# Varying a nanobody against a DUF4326 protein

The target is a DUF4326 domain-containing protein from an unclassified member of the Caudoviricetes, the tailed phages.

Target sequence: MVTKVVNMHKDRHFDIDITRNGMYGNPFILGKDGDRVNVINKFRDWIKGISCQEVEPIRRRSIVESLPSMKDKVLGCVCAPNPCHGDVYVDFIEGVEEIIC

Starting nanobody: ELQLVESGGGLVQAGGSLTVSCAASGSISSYYLMGWSRQAPGKERELVAEIFGDGTTVYADTVKGRFTISRDNAKNTLYLQMNSLKPEDTAMYYCAAEKLGDDGTRGEQYWGQGTQVTVSG

In silico complex, binder last:
């Protein structure tokens, strides 16, 4: 089993909705908070604990605590094959990145 | 414009339970995020619990395991069940609802006027 990201408009089989309709959405808005690379990097730093910690700190903590339960799950987004914050989740879940705080 | 009215607050002994309710003047099904916040005298308002459109929930560490947020879209009502109450839970409890804006940002946020919860020790 492998943690992966799918586009929920192209694949009907996903375990966790990571859009803004649930708790796993990216708080940084494409366009408003930067281009696609910028909002993904802001999300990465936010989850990691190194920046933007005033942004939804309680949701951020709840997400961090839930990361182990997301392992080997299919994460549903609307962005794939374009990069999105789901790729960040995979990095933390699979141990490529570490939570600092 | 959505109007939110909290009710159910009151005085309760430590260790007790209380349910506060938030009645909306219209349909809540279009609000992707609803929640409860609280403010004790001399303190900043703090988030207590949130519930999202898909039913996922988020709780402050200070209430996790003791409080349960839920919503009934048919009755246009948000609830907070509070168990194992402590004097530290004493505060004015506010209901809030939020939509996304047209550009996908956080849109309009609506707040109630609050209901007082007092926990005596």
């Amino acid at each position: 089993m492998v943690t992966k990201v799918v586009n929920m408009h192209k694949d009907r089989h996903f375990d966790i909705d990571i859009t803004r309709n649930g708790m796993y959405g990216n708080p940084f808005i494409l366009g408003k908070d930067g281009d696609r690379v910028n909002v993904i990097n802001k999300f990465r730093d936010w989850i990691k604990g190194i920046s933007c910690q005033e942004v939804e700190p309680i949701r951020r903590r709840s997400i961090v605590e839930s990361l182990p339960s997301m392992k080997d799950k299919v994460l549903g987004c609307v962005c794939a094959p374009n990069p999105c914050h789901g790729d960040v989740y995979v990095d933390f879940i699979e141990g490529v990145e570490e939570i600092i705080c | 414009e959505l109007q939110l009215v909290e009710s159910g607050g009151g005085l309760v002994q430590a260790g007790g339970s209380l349910t506060v309710s938030c009645a909306a003047s219209g349909s809540i099904s279009s609000y992707y995020l609803m929640g409860w916040s609280r403010q004790a005298p001399g303190k900043e308002r703090e988030l207590v619990a949130e519930i999202f459109g898909d039913g996922t929930t988020v709780y402050a560490d200070t209430v996790k395991g003791r409080f349960t947020i839920s919503r009934d879209n048919a009755k246009n009502t948000l609830y907070l069940q509070m168990n194992s109450l402590k004097p530290e839970d004493t505060a004015m409890y506010y209901c809030a609802a939020e939509k996304l804006g047209d550009d996908g940002t956080r849109g309009e946020q609506y707040w109630g006027q609050g209901t007082q919860v007092t926990v005596s020790g």

The target's site combines loop residues (D17, R20 to M23, I29, K32, E56) with helical ones (I58, R59, R61, S62, E65). Numbering is sequential along each chain, not by an antibody scheme.

All structures and changes in binding here are computed, not measured. Each step mutates the baseline, the best design so far, and its mutations are kept only if the variant scores above it.

## Across the binding loops

Q: What happens with Y to K at position 32, F to E at 52 and R to S at 106?

A: Predicted affinity decreases. Binder Y32 grazed target R20, F52 lay against G22, M23 and R59, and R106 formed a salt bridge with E56. The variant cannot be placed reliably, and no single mutation can be blamed.

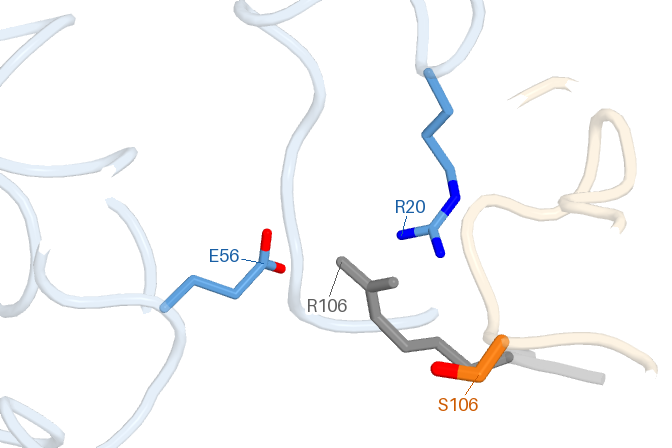
R to S at 106, overlaid on the earlier pose near target R20 and E56, with the old side chain gray, the new orange and target residues blue. Only one of the repeated predictions is pictured each time, with dashes for its possible hydrogen bonds; the text goes by what most predictions agree on, which may be fewer bonds.

Q: What does L to I at position 33, in CDR1, do?

A: It is predicted to improve binding and is kept. Neither side chain touches the target consistently, so contacts do not explain the gain.

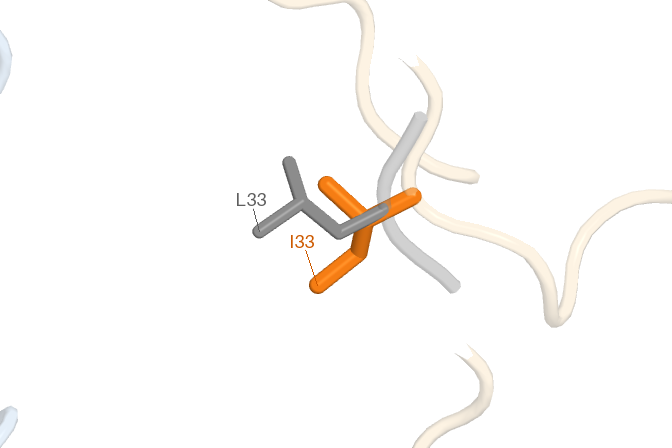
L to I at 33, with no target residue close enough to draw.

Q: How does F to K at position 52, in CDR2, fare?

A: It scores far below the baseline, with no dependable pose. A flexible, positive lysine probably cannot replace a ring that covers target G22 and M23, and R59 may repel it.

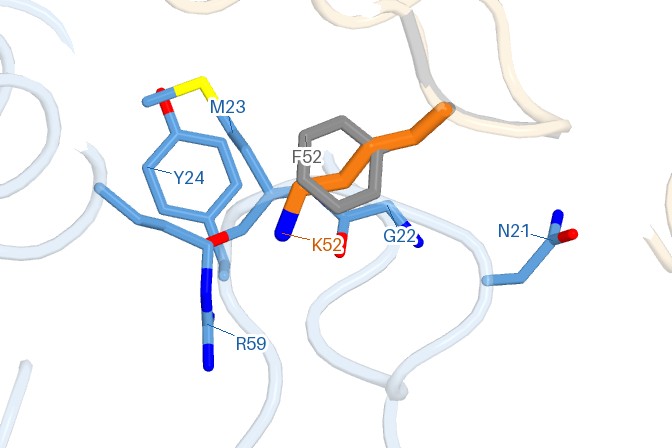
F to K at 52, overlaid on the earlier pose beside target G22, M23 and R59.

## Around target R20 and N21

Q: What about G to F at position 53 with L to Y at 100?

A: Predicted affinity increases, and both are kept. Binder F53 retains glycine's backbone hydrogen bond to target N21 and adds packing against it. In CDR3, Y100 still rests on target R20 and gains a hydrogen bond to its backbone. A salt bridge also forms between binder D103 and target K32. Either mutation could be responsible.

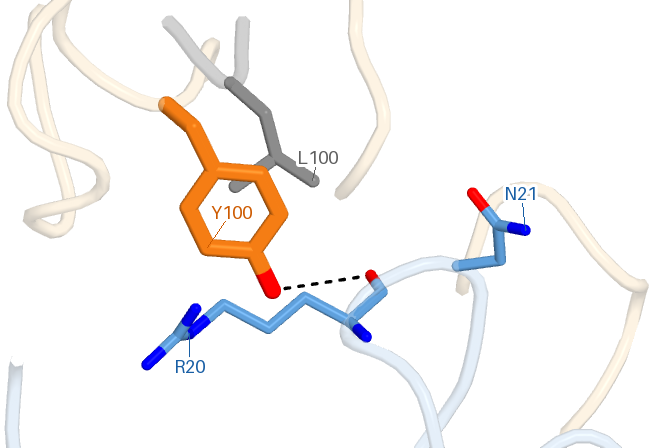
L to Y at 100, with target R20 and N21.

Q: What follows from Y to I at position 31, F to G at 53 and E to Y at 108?

A: Predicted affinity decreases sharply. Binder positions 31 and 108 make no lasting target contact. G53 keeps the backbone bond to target N21, but packing on N21 from binder positions 53 and 32 disappears. Losing the ring plausibly loosens this patch, though that mutation is not isolated.

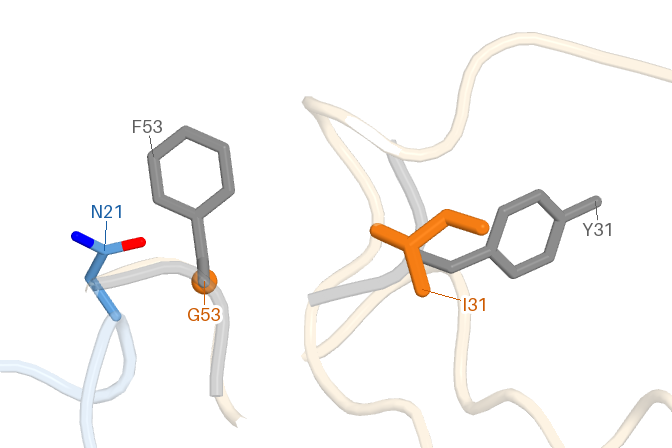
F to G at 53 and Y to I at 31, with target N21.

Q: And Y to I at position 31 with Y to L at 100?

A: The pair is predicted to impair binding greatly. Leucine, lacking tyrosine's hydroxyl, loses the hydrogen bond to target R20 and only brushes that residue. Binder Y32 also stops packing against target N21.

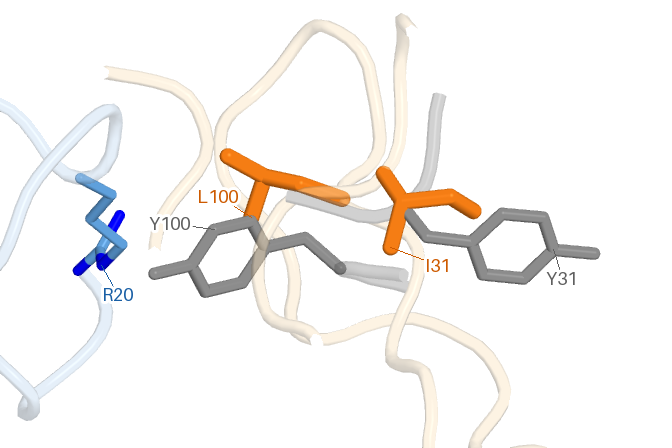
Y to L at 100 and Y to I at 31, with target R20.

Q: What if Y to I at position 31 and Y to L at 100 come with E to Y at 108?

A: This variant scores above the baseline, and all three carry forward. The bond to target R20 is again lost, while binder T105 gains a hydrogen bond to target K32. Only Y108 distinguishes this from the previous step, so it helps in this setting. Having no steady target contact, it may act by shaping CDR3.

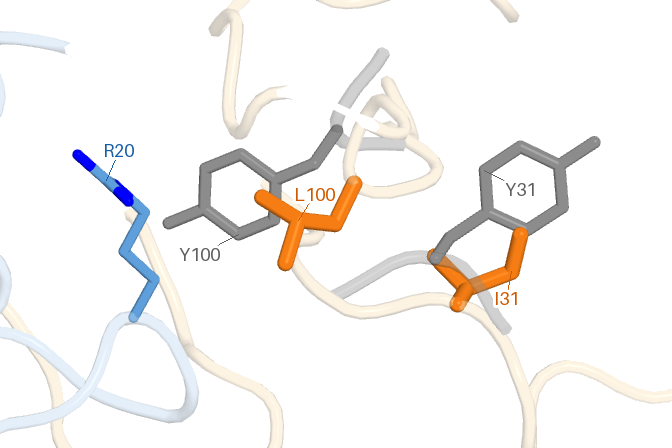
Y to L at 100 and Y to I at 31 in the triple variant, with target R20.

## CDR2 along the target's loop and helix

Q: How do Y to K at position 59 and L to Y at 100 fare?

A: They score far below the baseline. Binder position 59 skims target I58 and S62 either way. This time Y100 finds no steady contact, and binder T105 loses its bond to target K32. Tyrosine's value at 100 seems to depend on its surroundings, though K59 may also be costly.

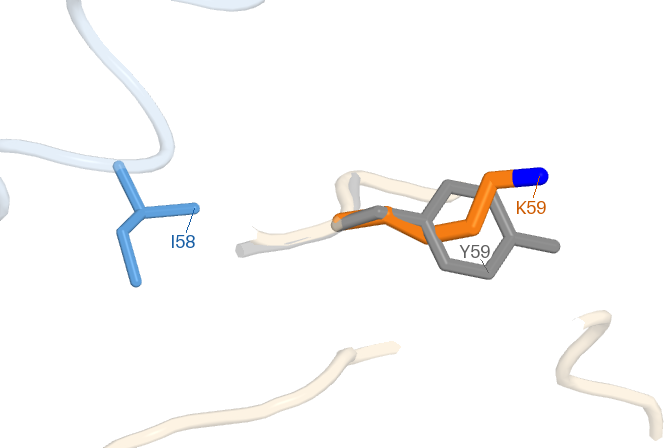
Y to K at 59, with target I58.

Q: What comes of F to K at position 53, T to S at 56 and V to I at 58?

A: A large decrease in predicted affinity. Binder positions 56 and 58 keep their partners, while K53 holds the backbone bond to target N21 but loses the packing. This fits a role for the ring at 53 without proving it.

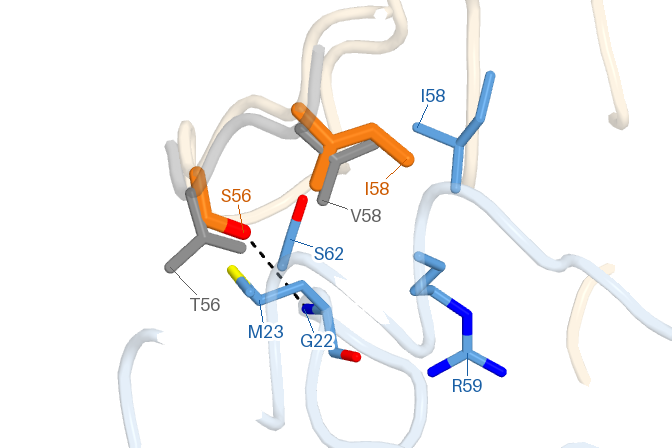
V to I at 58 and T to S at 56, with target M23, I58, R59 and S62.

Q: What about Y to D at position 32, D to Y at 54 and V to L at 58?

A: They are predicted to impair binding severely, and no reliable complex emerges. Binder D54 shared a backbone bond with target N21 and sat near the similarly charged D17. Any relief from removing that charge is apparently outweighed by tyrosine's bulk or the other mutations.

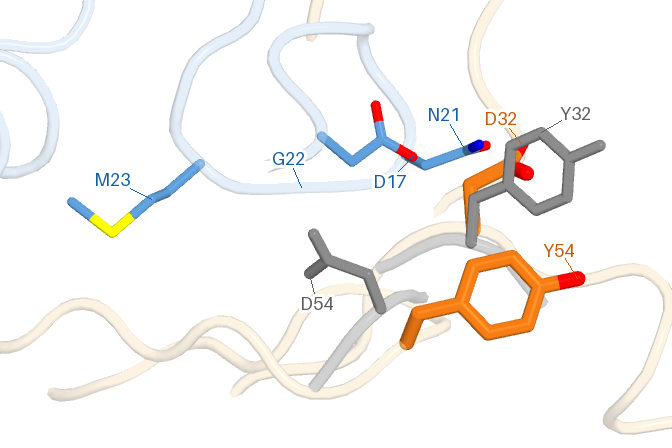
D to Y at 54 and Y to D at 32, overlaid on the earlier pose near target D17 and N21.

Q: What does V to I at position 58 do alone?

A: Predicted affinity decreases. Both side chains nestle against target M23, I58, R59 and S62. The unchanged contacts offer no explanation, but the extra carbon may crowd a space that valine already fills.

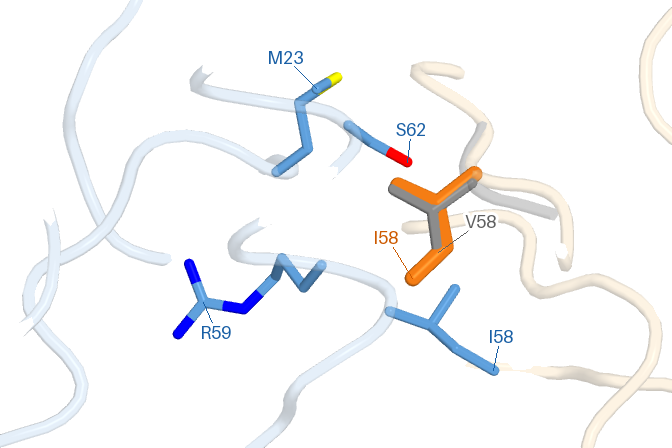
V to I at 58, among target M23, I58, R59 and S62.

Q: And T to L at position 56?

A: It scores far below the baseline. Leucine touches target M23 and Y24 but cannot supply threonine's hydrogen bond to the M23 backbone. Target N21 also loses its packing with binder F53 and its backbone bond with D54. A small hydroxyl-bearing residue probably helps seat this loop.

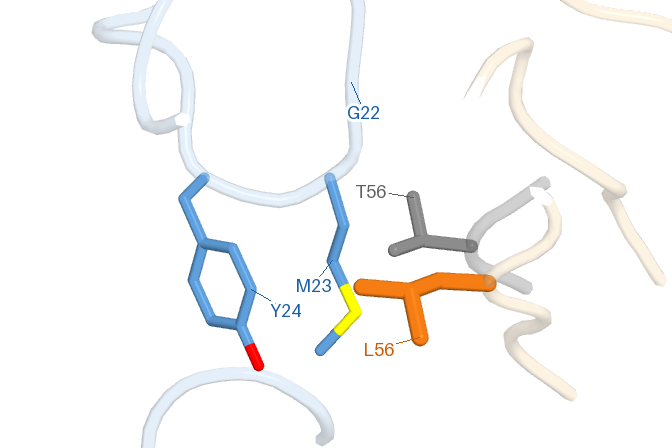
T to L at 56, with target G22, M23 and Y24.

## The CDR3 edge and CDR2 core

Q: What is the effect of T to A at position 105?

A: Predicted affinity decreases steeply. Alanine has no hydroxyl to bond with target K32 and hardly reaches it, and binder R106 loses its packing against target E56. The threonine likely helps anchor CDR3.

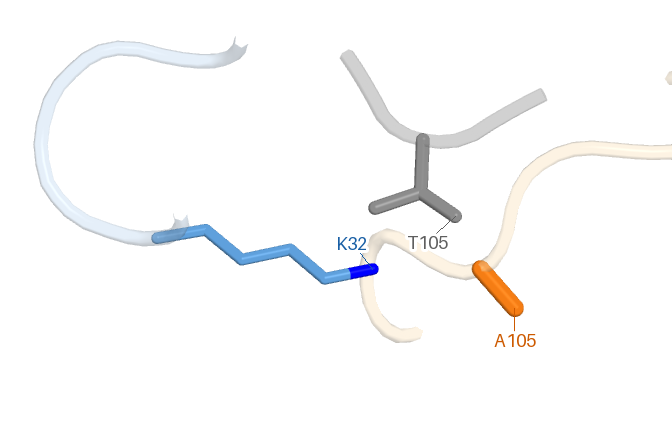
T to A at 105 near target K32, with the old binder overlaid on the new pose.

Q: How do F to R at position 52, D to N at 54 and V to L at 58 fare?

A: They score far below the baseline, without a trustworthy pose. Arginine would bring positive charge toward target R59, and leucine may fit poorly against the helix, but these effects cannot be separated.

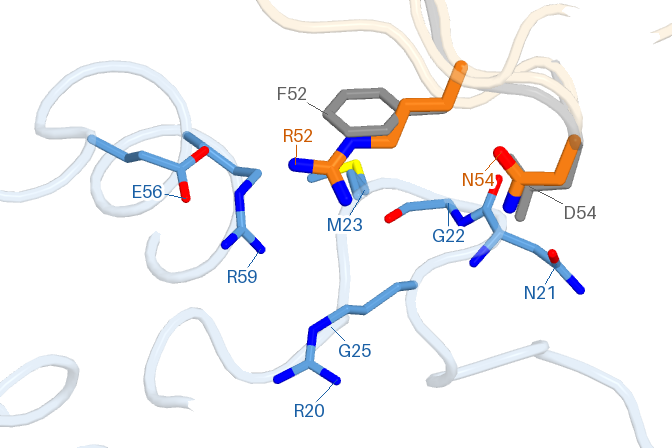
D to N at 54 and F to R at 52, overlaid on the earlier pose near target N21, M23 and R59.

Q: What happens with F to W at position 52 and F to Y at 53?

A: These aromatic swaps are predicted to impair binding greatly, leaving the binder's placement uncertain. The phenylalanines lay against target N21 to M23 and R59, where a larger ring or an added hydroxyl may not fit.

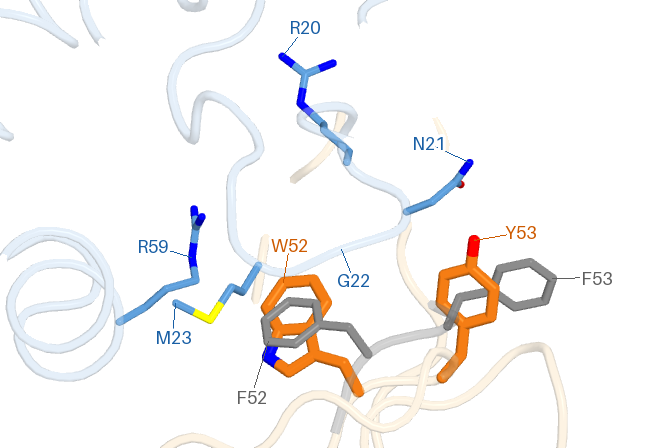
F to W at 52 and F to Y at 53, with target R20 to M23 and R59.

Q: What about V to A at position 58, G to Y at 104 and R to S at 106?

A: Predicted affinity decreases sharply, and no convincing pose remains. Alanine offers the target helix less surface, tyrosine adds bulk near target R20 and I29, and serine cannot form the salt bridge with target E56. Any of these could contribute.

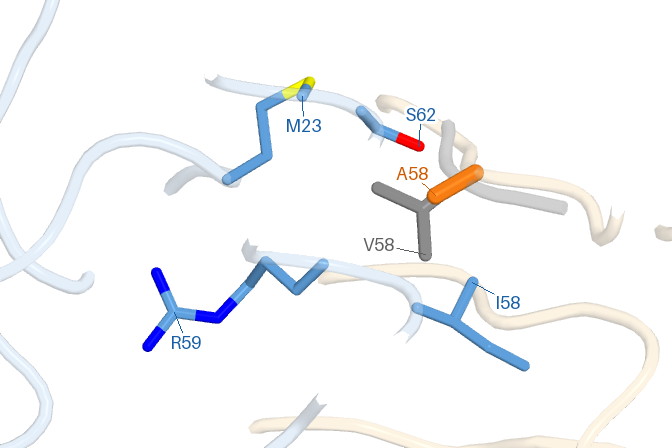
V to A at 58, with target M23, I58, R59 and S62.

## The whole interface

The best design comes from the seventh step and scores far above the start in predicted binding. It carries I31, I33, F53 and Y108, with leucine back at 100.

Final nanobody: ELQLVESGGGLVQAGGSLTVSCAASGSISSIYIMGWSRQAPGKERELVAEIFFDGTTVYADTVKGRFTISRDNAKNTLYLQMNSLKPEDTAMYYCAAEKLGDDGTRGYQYWGQGTQVTVSG

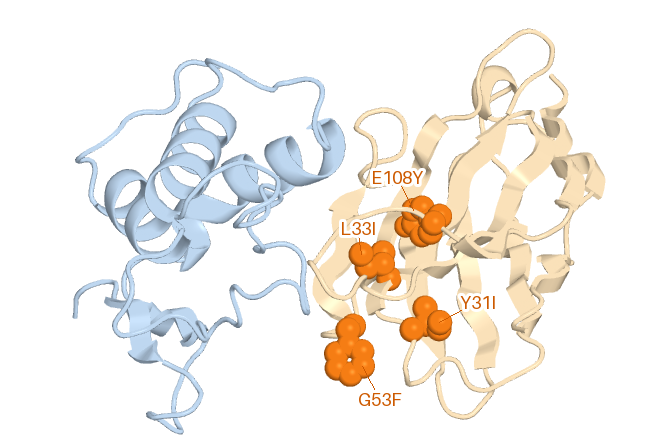
The final complex, with the target pale blue, the binder pale orange and side chains that differ from the start as orange spheres.

The predictions favor a closely fitting CDR2: phenylalanine at 52 against target G22, M23 and R59, probably another at 53 against N21, threonine at 56 bonding to the M23 backbone, and compact valine at 58 against the helix. In CDR3 they favor a hydroxyl at 105 for target K32 and, less certainly, arginine at 106 for target E56. Binder I33 and Y108 appear to help indirectly.

They argue against charge at binder position 52, extra bulk at 58, enlarging both rings at 52 and 53, and nonpolar replacements for the threonines at 56 and 105.